# Refining a nanobody against a phosphate-binding protein

The target is a phosphate ABC transporter substrate-binding protein from a Gammaproteobacteria bacterium, possibly just one domain of it: MKLAHLTFWSFLVLFSGKLWAEEFLVIVHPDSSIKEADADSIKRLYLGKTSQLLGVRLTPADLPEGNSVRDAFYEKVVDKDASQLKAYWAQLIFTGGGSPPTVQNSDQTMVQWVLAKQNSIGYVSSSANTSNVKVIYRGSQ

The starting nanobody is: QVQLVESGGGLVQAGGSLRLSCAASGFTGEIEITAWYRQAPGKEREWVAAILGSSGSTKYADSVKGRFTISRDNAKNTVYLQMNSLKPEDTAVYYCYVFNDKFYWGQGTQVTVSA

Here is the predicted structure of the unmutated complex.
Amino acid sequence: MKLAHLTFWSFLVLFSGKLWAEEFLVIVHPDSSIKEADADSIKRLYLGKTSQLLGVRLTPADLPEGNSVRDAFYEKVVDKDASQLKAYWAQLIFTGGGSPPTVQNSDQTMVQWVLAKQNSIGYVSSSANTSNVKVIYRGSQ
Amino acid sequence: QVQLVESGGGLVQAGGSLRLSCAASGFTGEIEITAWYRQAPGKEREWVAAILGSSGSTKYADSVKGRFTISRDNAKNTVYLQMNSLKPEDTAVYYCYVFNDKFYWGQGTQVTVSA
Repeated sequence: MKLAHLTFWSFLVLFSGKLWAEEFLVIVHPDSSIKEADADSIKRLYLGKTSQLLGVRLTPADLPEGNSVRDAFYEKVVDKDASQLKAYWAQLIFTGGGSPPTVQNSDQTMVQWVLAKQNSIGYVSSSANTSNVKVIYRGSQ
Repeated sequence: QVQLVESGGGLVQAGGSLRLSCAASGFTGEIEITAWYRQAPGKEREWVAAILGSSGSTKYADSVKGRFTISRDNAKNTVYLQMNSLKPEDTAVYYCYVFNDKFYWGQGTQVTVSA
């Protein structure tokens, strides 16, 4: 029987994933009946395909264009980059099919807006102070 | 600085007319779409009409077809909404909404139609 050669193989681990992940939280008013939701149901609401999430009418809001938390949210939840999203909404605005969510300029204003509006949904960085709102989805890019 | 300024709102009797203006300034490049929306008290914001910047093609909500006309003056970078045969149901705050490389809302102008 031949002794097996111990071949020295350098394992080059190709890390093809992201070098960093932007984490985000989807939030609703603390008195909402929604406890958690999946990405597909949130996607349909944010694309204006429905006004309801799990039977609850909700008004969505966005962070500003260029915000890294917004980019992570739309990549993970909606699977659209900024160019695709613009084309989607441009067609709907011309035909009366809907309009994009309104913009809240920061995590802080998003949380304040969600607290002020019982039938609202937004998203923020995972580092935001969400102690007074309900988190229904956690994601990362 | 991008600005959208709506004007031309006011109080008018039913059957009357108003012309709303949406004057755009500070944009780089062409405005691709201008739309008018309206929001009555206690109601959701409603799409009214839109115009394409490139072709001048227009579309209207069924509730305003034949009464409202959207148009554009390229020299003034201004979009108009001519509202004829106004009804009390047309009472709302009217907003212009503009797409170029981003989306922009105007601040709104009040239209009130009395019986």

Residues are numbered sequentially along each chain, without an antibody numbering scheme. Every structure and effect described here comes from computational prediction, not measurement.

The site centers on a target helix bearing Lys86, Trp89, Ala90, Ile93, Phe94 and Thr95, a largely hydrophobic surface. Target loops add Glu65, Gly96, Ser99 and Pro100. The nanobody meets it with all three binding loops (CDR1, CDR2 and CDR3) and its framework, where Trp47 hydrogen-bonds to the backbone of target Ile93. Each round is compared with the current lead, initially the starting design.

## Round 1: isoleucine 33 to phenylalanine, serine 57 to glycine, tyrosine 97 to tryptophan

Binder Ile33, in CDR1, rests on target Ala90, and Ser57, in CDR2, grazes target Phe94. In CDR3, binder Tyr97 lies against target Ile93 and Pro100.

Predicted affinity falls sharply. No reliable binding pose emerges. Two larger side chains may crowd the interface, but the swaps cannot be judged separately.

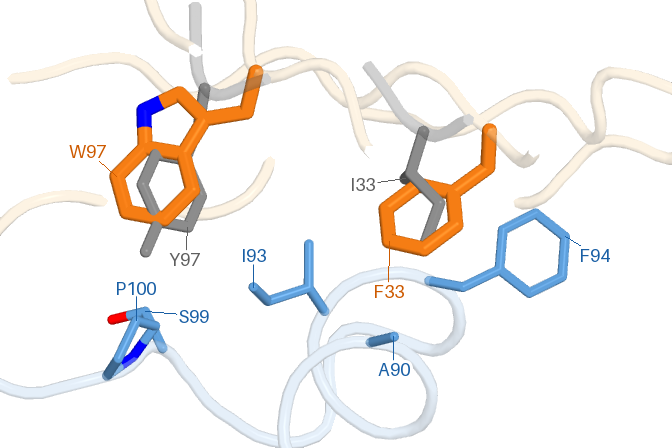
Binder isoleucine 33 to phenylalanine and tyrosine 97 to tryptophan near target Ala90, Ile93 and Pro100, with old side chains gray, new ones orange and target residues blue. Dashes in these pictures mark polar contacts in a single prediction; the text counts only contacts that most of the models share.

## Round 2: lysine 102 to arginine

Binder Lys102, in CDR3, touches target Glu65.

Predicted affinity is essentially unchanged, so the lead stays. Arginine forms a salt bridge with that glutamate, but probably adds little where a positive charge already sat.

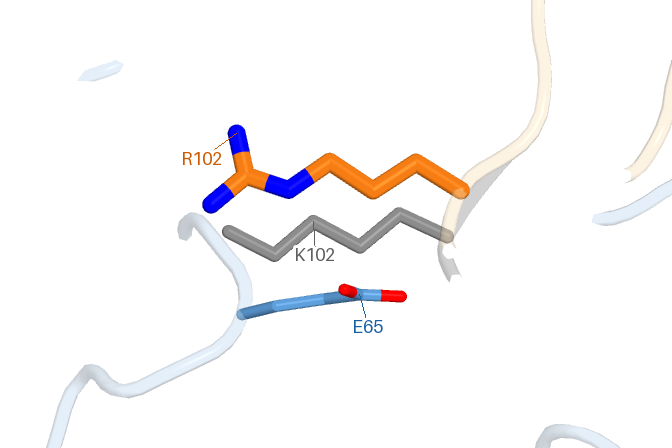
Binder lysine 102 to arginine beside target Glu65.

## Round 3: leucine 52 to phenylalanine, lysine 102 to arginine

Binder Leu52, in CDR2, leans on target Phe94, while Lys102 meets target Glu65.

The pair is predicted to destabilize the complex severely, leaving no dependable pose. Since the arginine alone is neutral, suspicion falls on binder Phe52, whose rigid ring may not fit where leucine does.

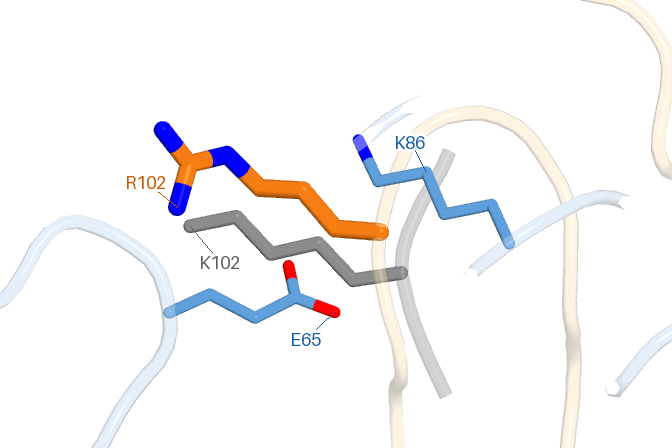
Binder lysine 102 to arginine near target Glu65 and Lys86.

## Round 4: alanine 50 to lysine, isoleucine 51 to asparagine, aspartate 101 to glutamate

In CDR2, binder Ala50 sits against target Phe94, which Ile51 only brushes. Binder Asp101, in CDR3, makes a backbone hydrogen bond with target Lys86.

These swaps are expected to reduce affinity greatly. The binder's placement becomes uncertain. A long, charged lysine in a methyl group's space is one plausible cause.

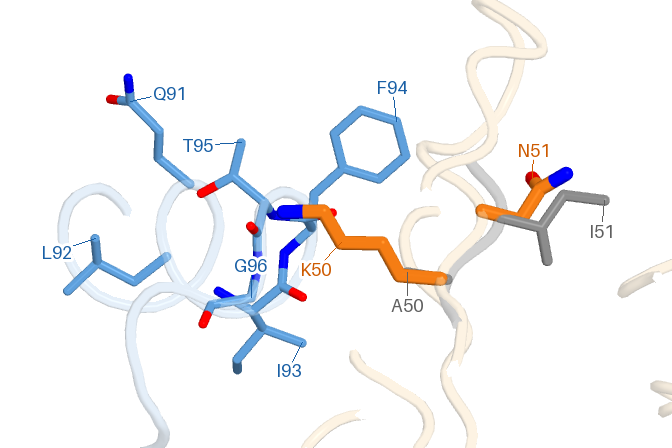
Binder alanine 50 to lysine and isoleucine 51 to asparagine near target Ile93, Phe94 and Thr95.

## Round 5: isoleucine 33 to leucine, asparagine 100 to serine, lysine 102 to glycine

Binder Ile33 contacts target Ala90, and Lys102 contacts target Glu65. Binder Asn100, in CDR3, has no lasting partner.

Predicted affinity rises, and this becomes the current lead. Binder Leu33 reaches target Ile93 and Phe94 as well as Ala90. Ser100 remains unengaged, and Gly102 only skims target Glu65 and Lys86. Leucine branches farther from the backbone than isoleucine, which may explain its wider hydrophobic coverage, though the gain belongs to the trio.

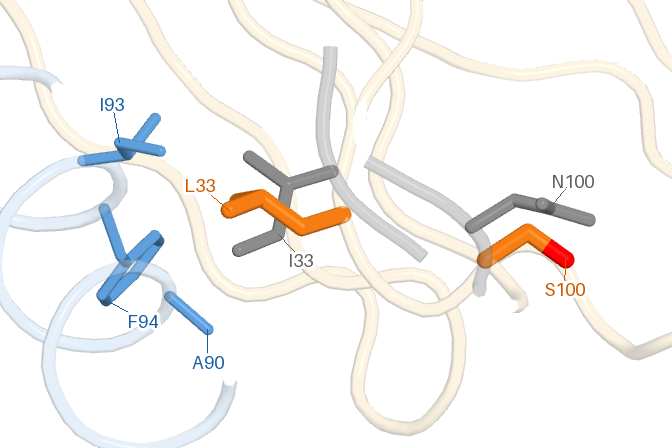
Binder isoleucine 33 to leucine and asparagine 100 to serine, with target Ala90, Ile93 and Phe94.

## Round 6: leucine 52 to lysine, tyrosine 97 to glutamine

Binder Leu52 adjoins target Phe94, and Tyr97 covers target Ile93 and Pro100.

Predicted affinity holds steady, and neither swap is kept. Binder Lys52 still lies on target Phe94, presumably using its hydrocarbon stem. Gln97 retains target Ile93 and trades Pro100 for a hydrogen bond to target Ser99, perhaps an even exchange.

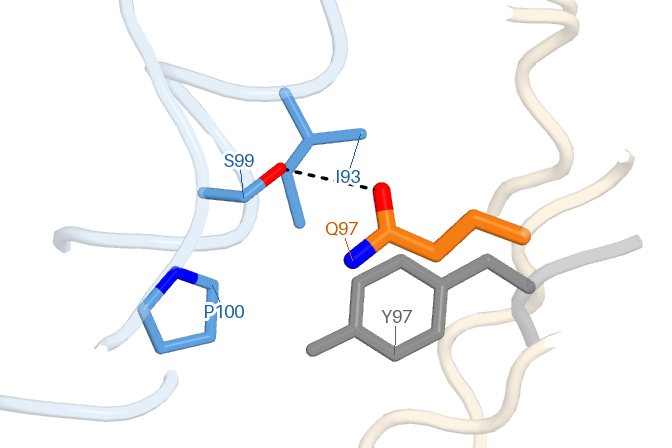
Binder tyrosine 97 to glutamine among target Ile93, Ser99 and Pro100.

## Round 7: leucine 33 to phenylalanine

Binder Leu33 nestles against target Ala90, Ile93 and Phe94.

This swap is expected to reduce affinity. Phenylalanine touches the same residues, so the contacts do not explain the loss. A flat ring may simply fit less comfortably here.

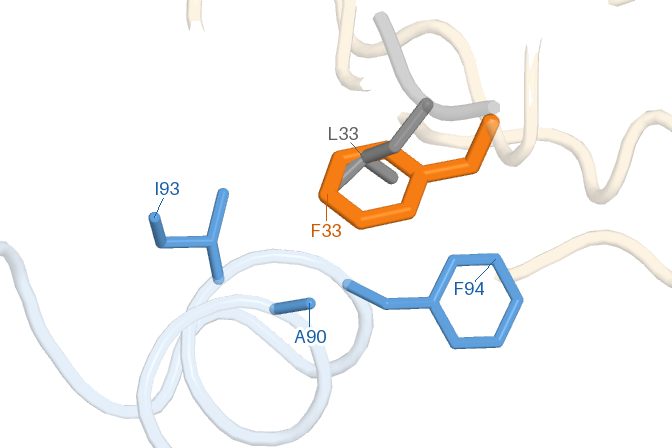
Binder leucine 33 to phenylalanine against target Ala90, Ile93 and Phe94.

## Round 8: serine 100 to alanine

Binder Ser100 makes no consistent contact with the target.

The complex is predicted to be about as stable, and serine stays. Alanine finds no partner either, suggesting that the hydroxyl contributes little.

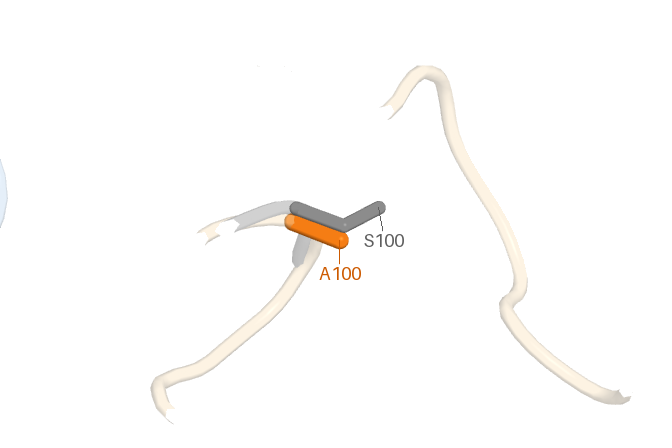
Binder serine 100 to alanine, with no target residue close enough to draw.

## Round 9: phenylalanine 99 to tyrosine, phenylalanine 103 to valine

In CDR3, binder Phe99 touches target Lys86 and Ala90, while Phe103 spans target Lys86, Trp89, Ala90 and Ile93.

Together the swaps are expected to enhance affinity greatly, and both enter the current lead. Binder Tyr99 now covers all those helix residues plus target Pro100, and binder Val103 rests on that proline. Binder Glu32 gains contact with target Lys86, while Asp101 loses its backbone bond there. Binder Tyr97 leaves target Pro100 and hydrogen-bonds to target Ser99.

The smaller valine probably makes room for one ring to settle between helix and loop, although neither swap is tested alone.

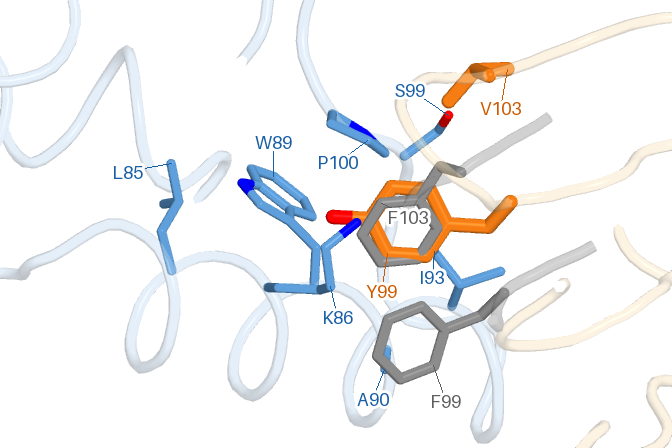
Binder phenylalanine 99 to tyrosine and phenylalanine 103 to valine near target Lys86, Trp89, Ile93 and Pro100.

## Round 10: leucine 52 to phenylalanine, tyrosine 97 to tryptophan, tyrosine 99 to valine

Binder Leu52 meets target Phe94, Tyr97 engages target Ile93 and Ser99, and Tyr99 bridges the helix and target Pro100.

Predicted affinity falls steeply, and the binder shifts. Its Phe52 stays on target Phe94 and Trp97 reaches target Trp89, Ile93 and Pro100, but Val99 keeps only target Lys86. Binder Glu32 gains a salt bridge to that lysine, while Trp47 loses its hydrogen bond. The new contacts apparently cannot make up for the disturbed core.

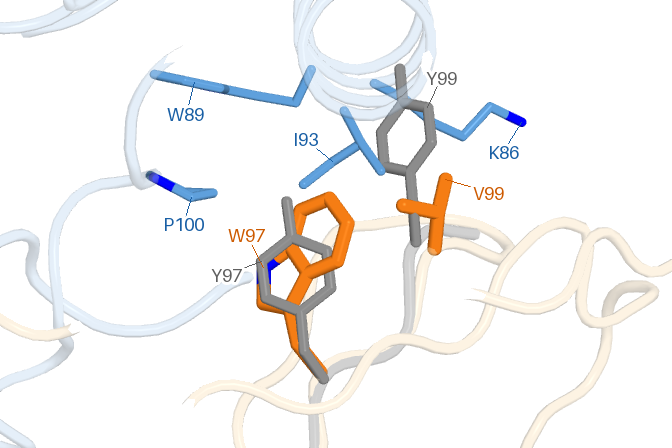
Binder tyrosine 99 to valine and tyrosine 97 to tryptophan with target Lys86, Trp89, Ile93 and Pro100.

## Round 11: leucine 33 to glutamate, leucine 52 to tryptophan

Both binder leucines touch target Phe94, and Leu33 also meets target Ala90 and Ile93.

A large drop in affinity is predicted, with no convincing pose. Glutamate would put a charge against hydrophobic residues, and tryptophan may be too bulky. Either could be responsible.

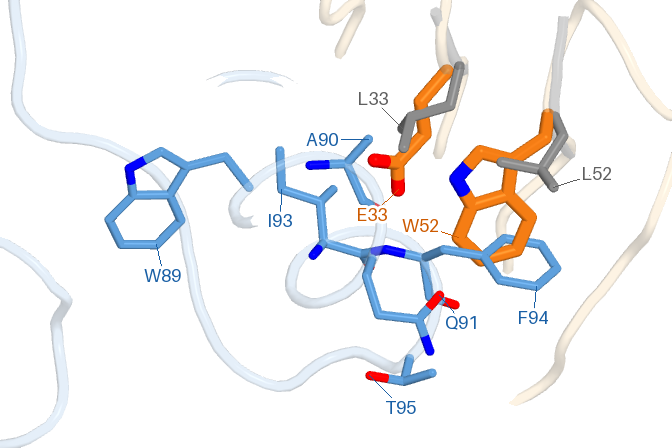
Binder leucine 33 to glutamate and leucine 52 to tryptophan near target Ala90, Ile93 and Phe94.

## Round 12: glycine 102 to arginine

In the current lead, binder Gly102 has no stable contact with the target.

This single swap is predicted to stabilize the complex substantially and is carried forward. The arginine lies along target Val103 and hydrogen-bonds to target Asn105, while binder Lys59 regains contact with target Thr95. Arginine's length and polar tip suit this outlying loop. In round 2 it pairs with target Glu65 instead, so the remodeled CDR3 probably aims it differently.

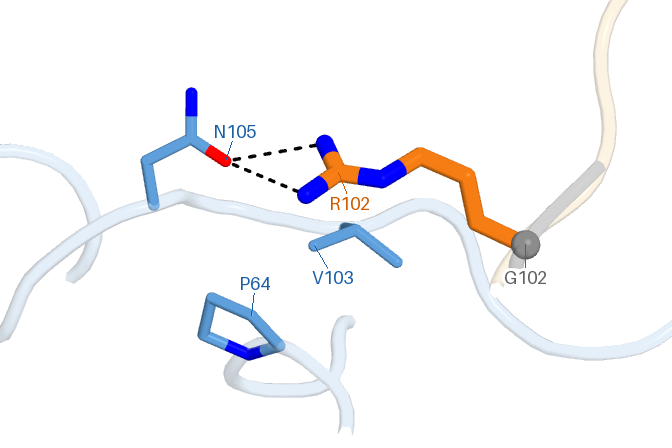
Binder glycine 102 to arginine with target Pro64, Val103 and Asn105.

## Round 13: isoleucine 51 to threonine, threonine 58 to leucine, tyrosine 99 to lysine

Binder Ile51 and Thr58, in CDR2, hardly reach target Phe94. Binder Tyr99 contacts target Lys86, Trp89, Ala90, Ile93 and Pro100.

Predicted affinity falls dramatically. No pose can be trusted. Replacing the central ring with a positive charge near target Lys86 seems the likeliest cause, though the CDR2 swaps may contribute.

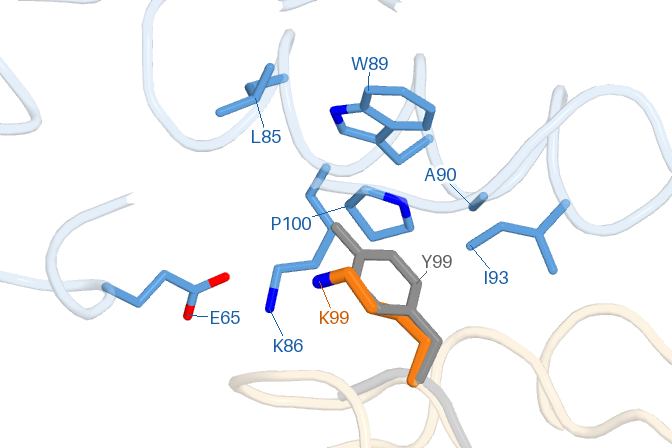
Binder tyrosine 99 to lysine near target Lys86, Trp89, Ile93 and Pro100.

## Round 14: leucine 52 to lysine, lysine 59 to isoleucine, aspartate 101 to glutamate

Binder Leu52 touches target Phe94, Lys59 in CDR2 lies across target Phe94 and Thr95, and Asp101 now meets target Glu65.

The combination is expected to reduce affinity markedly. Each replacement keeps its partners, although binder Ser100 loses a backbone hydrogen bond that it makes to target Lys86 in the lead. Binder Glu101 might bring like charges closer, but the contacts leave so large a loss mostly unexplained.

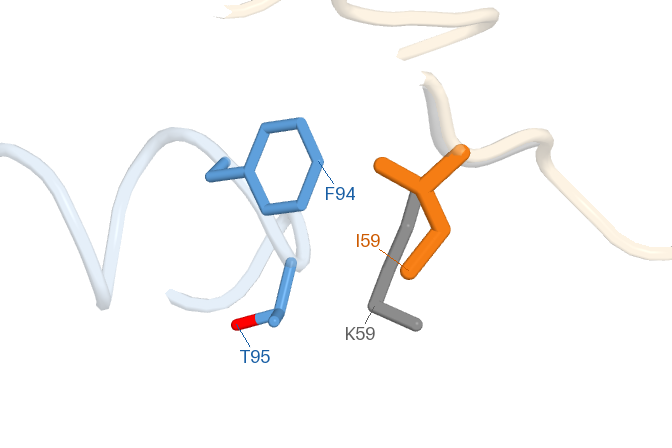
Binder lysine 59 to isoleucine beside target Phe94 and Thr95.

## Round 15: serine 57 to phenylalanine, tyrosine 99 to glycine

Binder Ser57 is just within reach of target Phe94, while Tyr99 fills the space between the helix and target Pro100.

The complex is predicted to be far less stable, and the pose moves. Binder Phe57 settles on target Phe94, but Gly99 holds nothing, and Tyr97 loses its hydrogen bond to target Ser99. Binder Glu32 again forms a salt bridge with target Lys86. Such peripheral gains probably cannot replace the missing tyrosine.

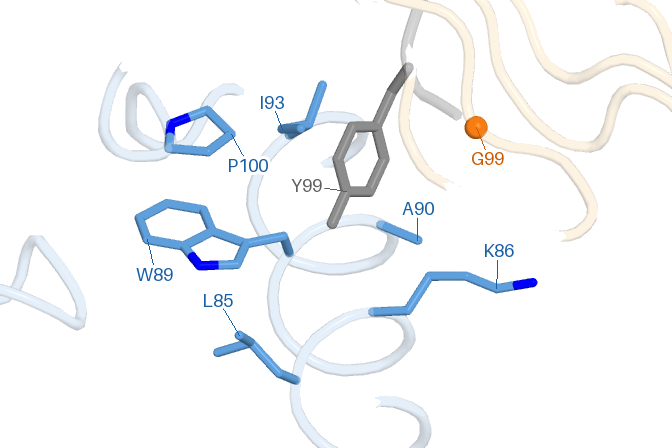
Binder tyrosine 99 to glycine near target Lys86, Trp89, Ile93 and Pro100.

## Round 16: arginine 102 to threonine, valine 103 to isoleucine

Binder Arg102 engages target Val103 and Asn105, and the binder's own Val103 sits on target Pro100.

Predicted affinity falls. Binder Ile103 keeps the proline contact, but Thr102 scarcely reaches target Val103 and loses the bond to Asn105. Binder Ser100's backbone bond to target Lys86 also goes. Threonine is probably too short, though isoleucine may share the blame.

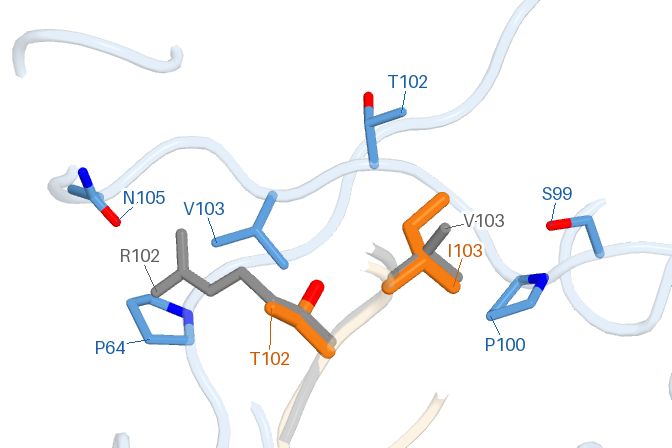
Binder arginine 102 to threonine and valine 103 to isoleucine near target Pro100, Val103 and Asn105.

## Round 17: lysine 59 to methionine

Binder Lys59 stretches over target Phe94 and Thr95.

No appreciable change in affinity is expected, and lysine stays. Methionine keeps both contacts, suggesting that a long, flexible chain matters more here than charge.

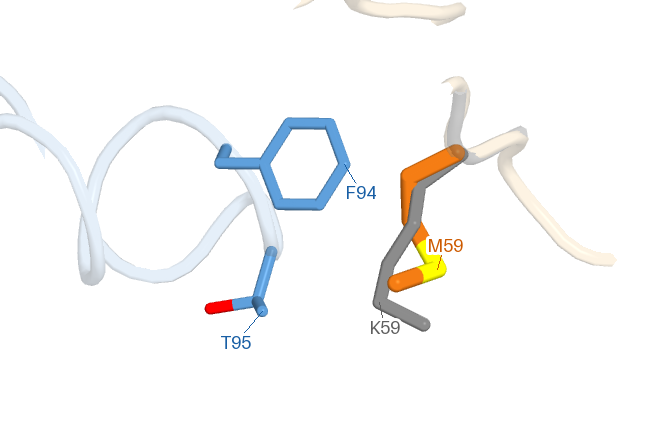
Binder lysine 59 to methionine beside target Phe94 and Thr95.

## Round 18: glycine 53 to serine

Binder Gly53, in CDR2, has no persistent target contact.

Predicted affinity stays level, so the lead stands. Serine also makes no steady contact, and the loop seemingly has room for it.

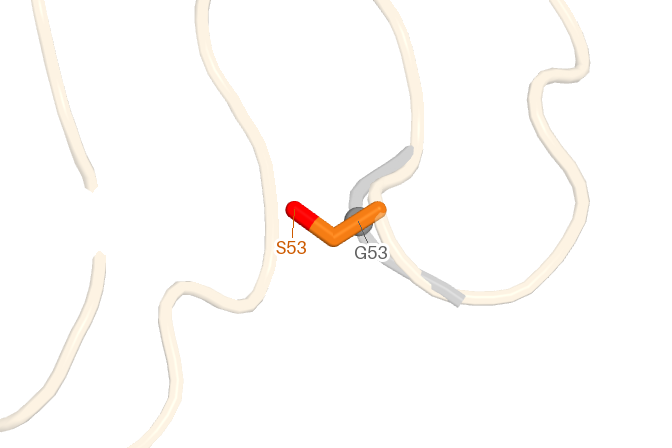
Binder glycine 53 to serine, with no target residue near enough to show.

## The final design

The best design is the lead from round 12: QVQLVESGGGLVQAGGSLRLSCAASGFTGEIELTAWYRQAPGKEREWVAAILGSSGSTKYADSVKGRFTISRDNAKNTVYLQMNSLKPEDTAVYYCYVYSDRVYWGQGTQVTVSA

It differs from the start by Leu33, Tyr99, Ser100, Arg102 and Val103. Its interface is modeled with confidence, and its predicted affinity is far higher.

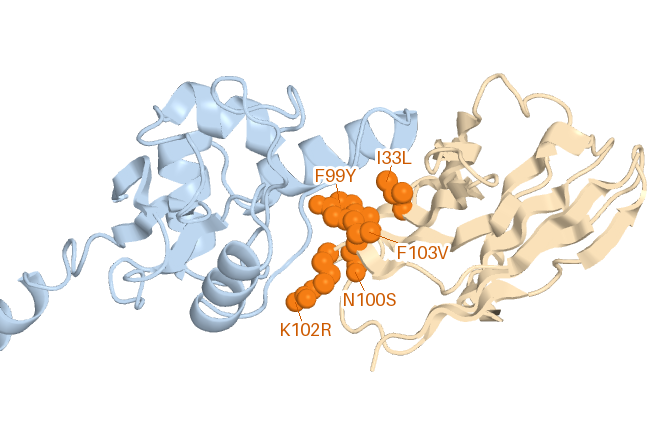
The final complex, with the target pale blue, the binder pale orange and the changed side chains as orange spheres.

## What this target wants from a binder

The predictions favor close hydrophobic coverage of the target helix. At its center they favor binder Tyr99, spanning target Lys86, Trp89, Ala90, Ile93 and Pro100, paired with a small valine at binder position 103. Binder position 33 suits leucine better than phenylalanine. Binder Ala50, Leu52 and a long chain at 59, either lysine or methionine, surround target Phe94.

Hydrogen bonds frame this core: binder Trp47 to the backbone of target Ile93, binder Tyr97 to target Ser99, and the binder's backbone at Ser100 to target Lys86. With CDR3 in this arrangement, the predictions strongly favor binder Arg102 reaching target Val103 and Asn105. Small swaps at binder positions 53 and 100 make little difference.

The swaps to avoid are small or charged residues at binder position 99, aromatic rings at 52, tryptophan at 97, glutamate at 101, and charges at 33 or 50. These appear only in combinations with poor predicted affinity, so their individual costs remain uncertain.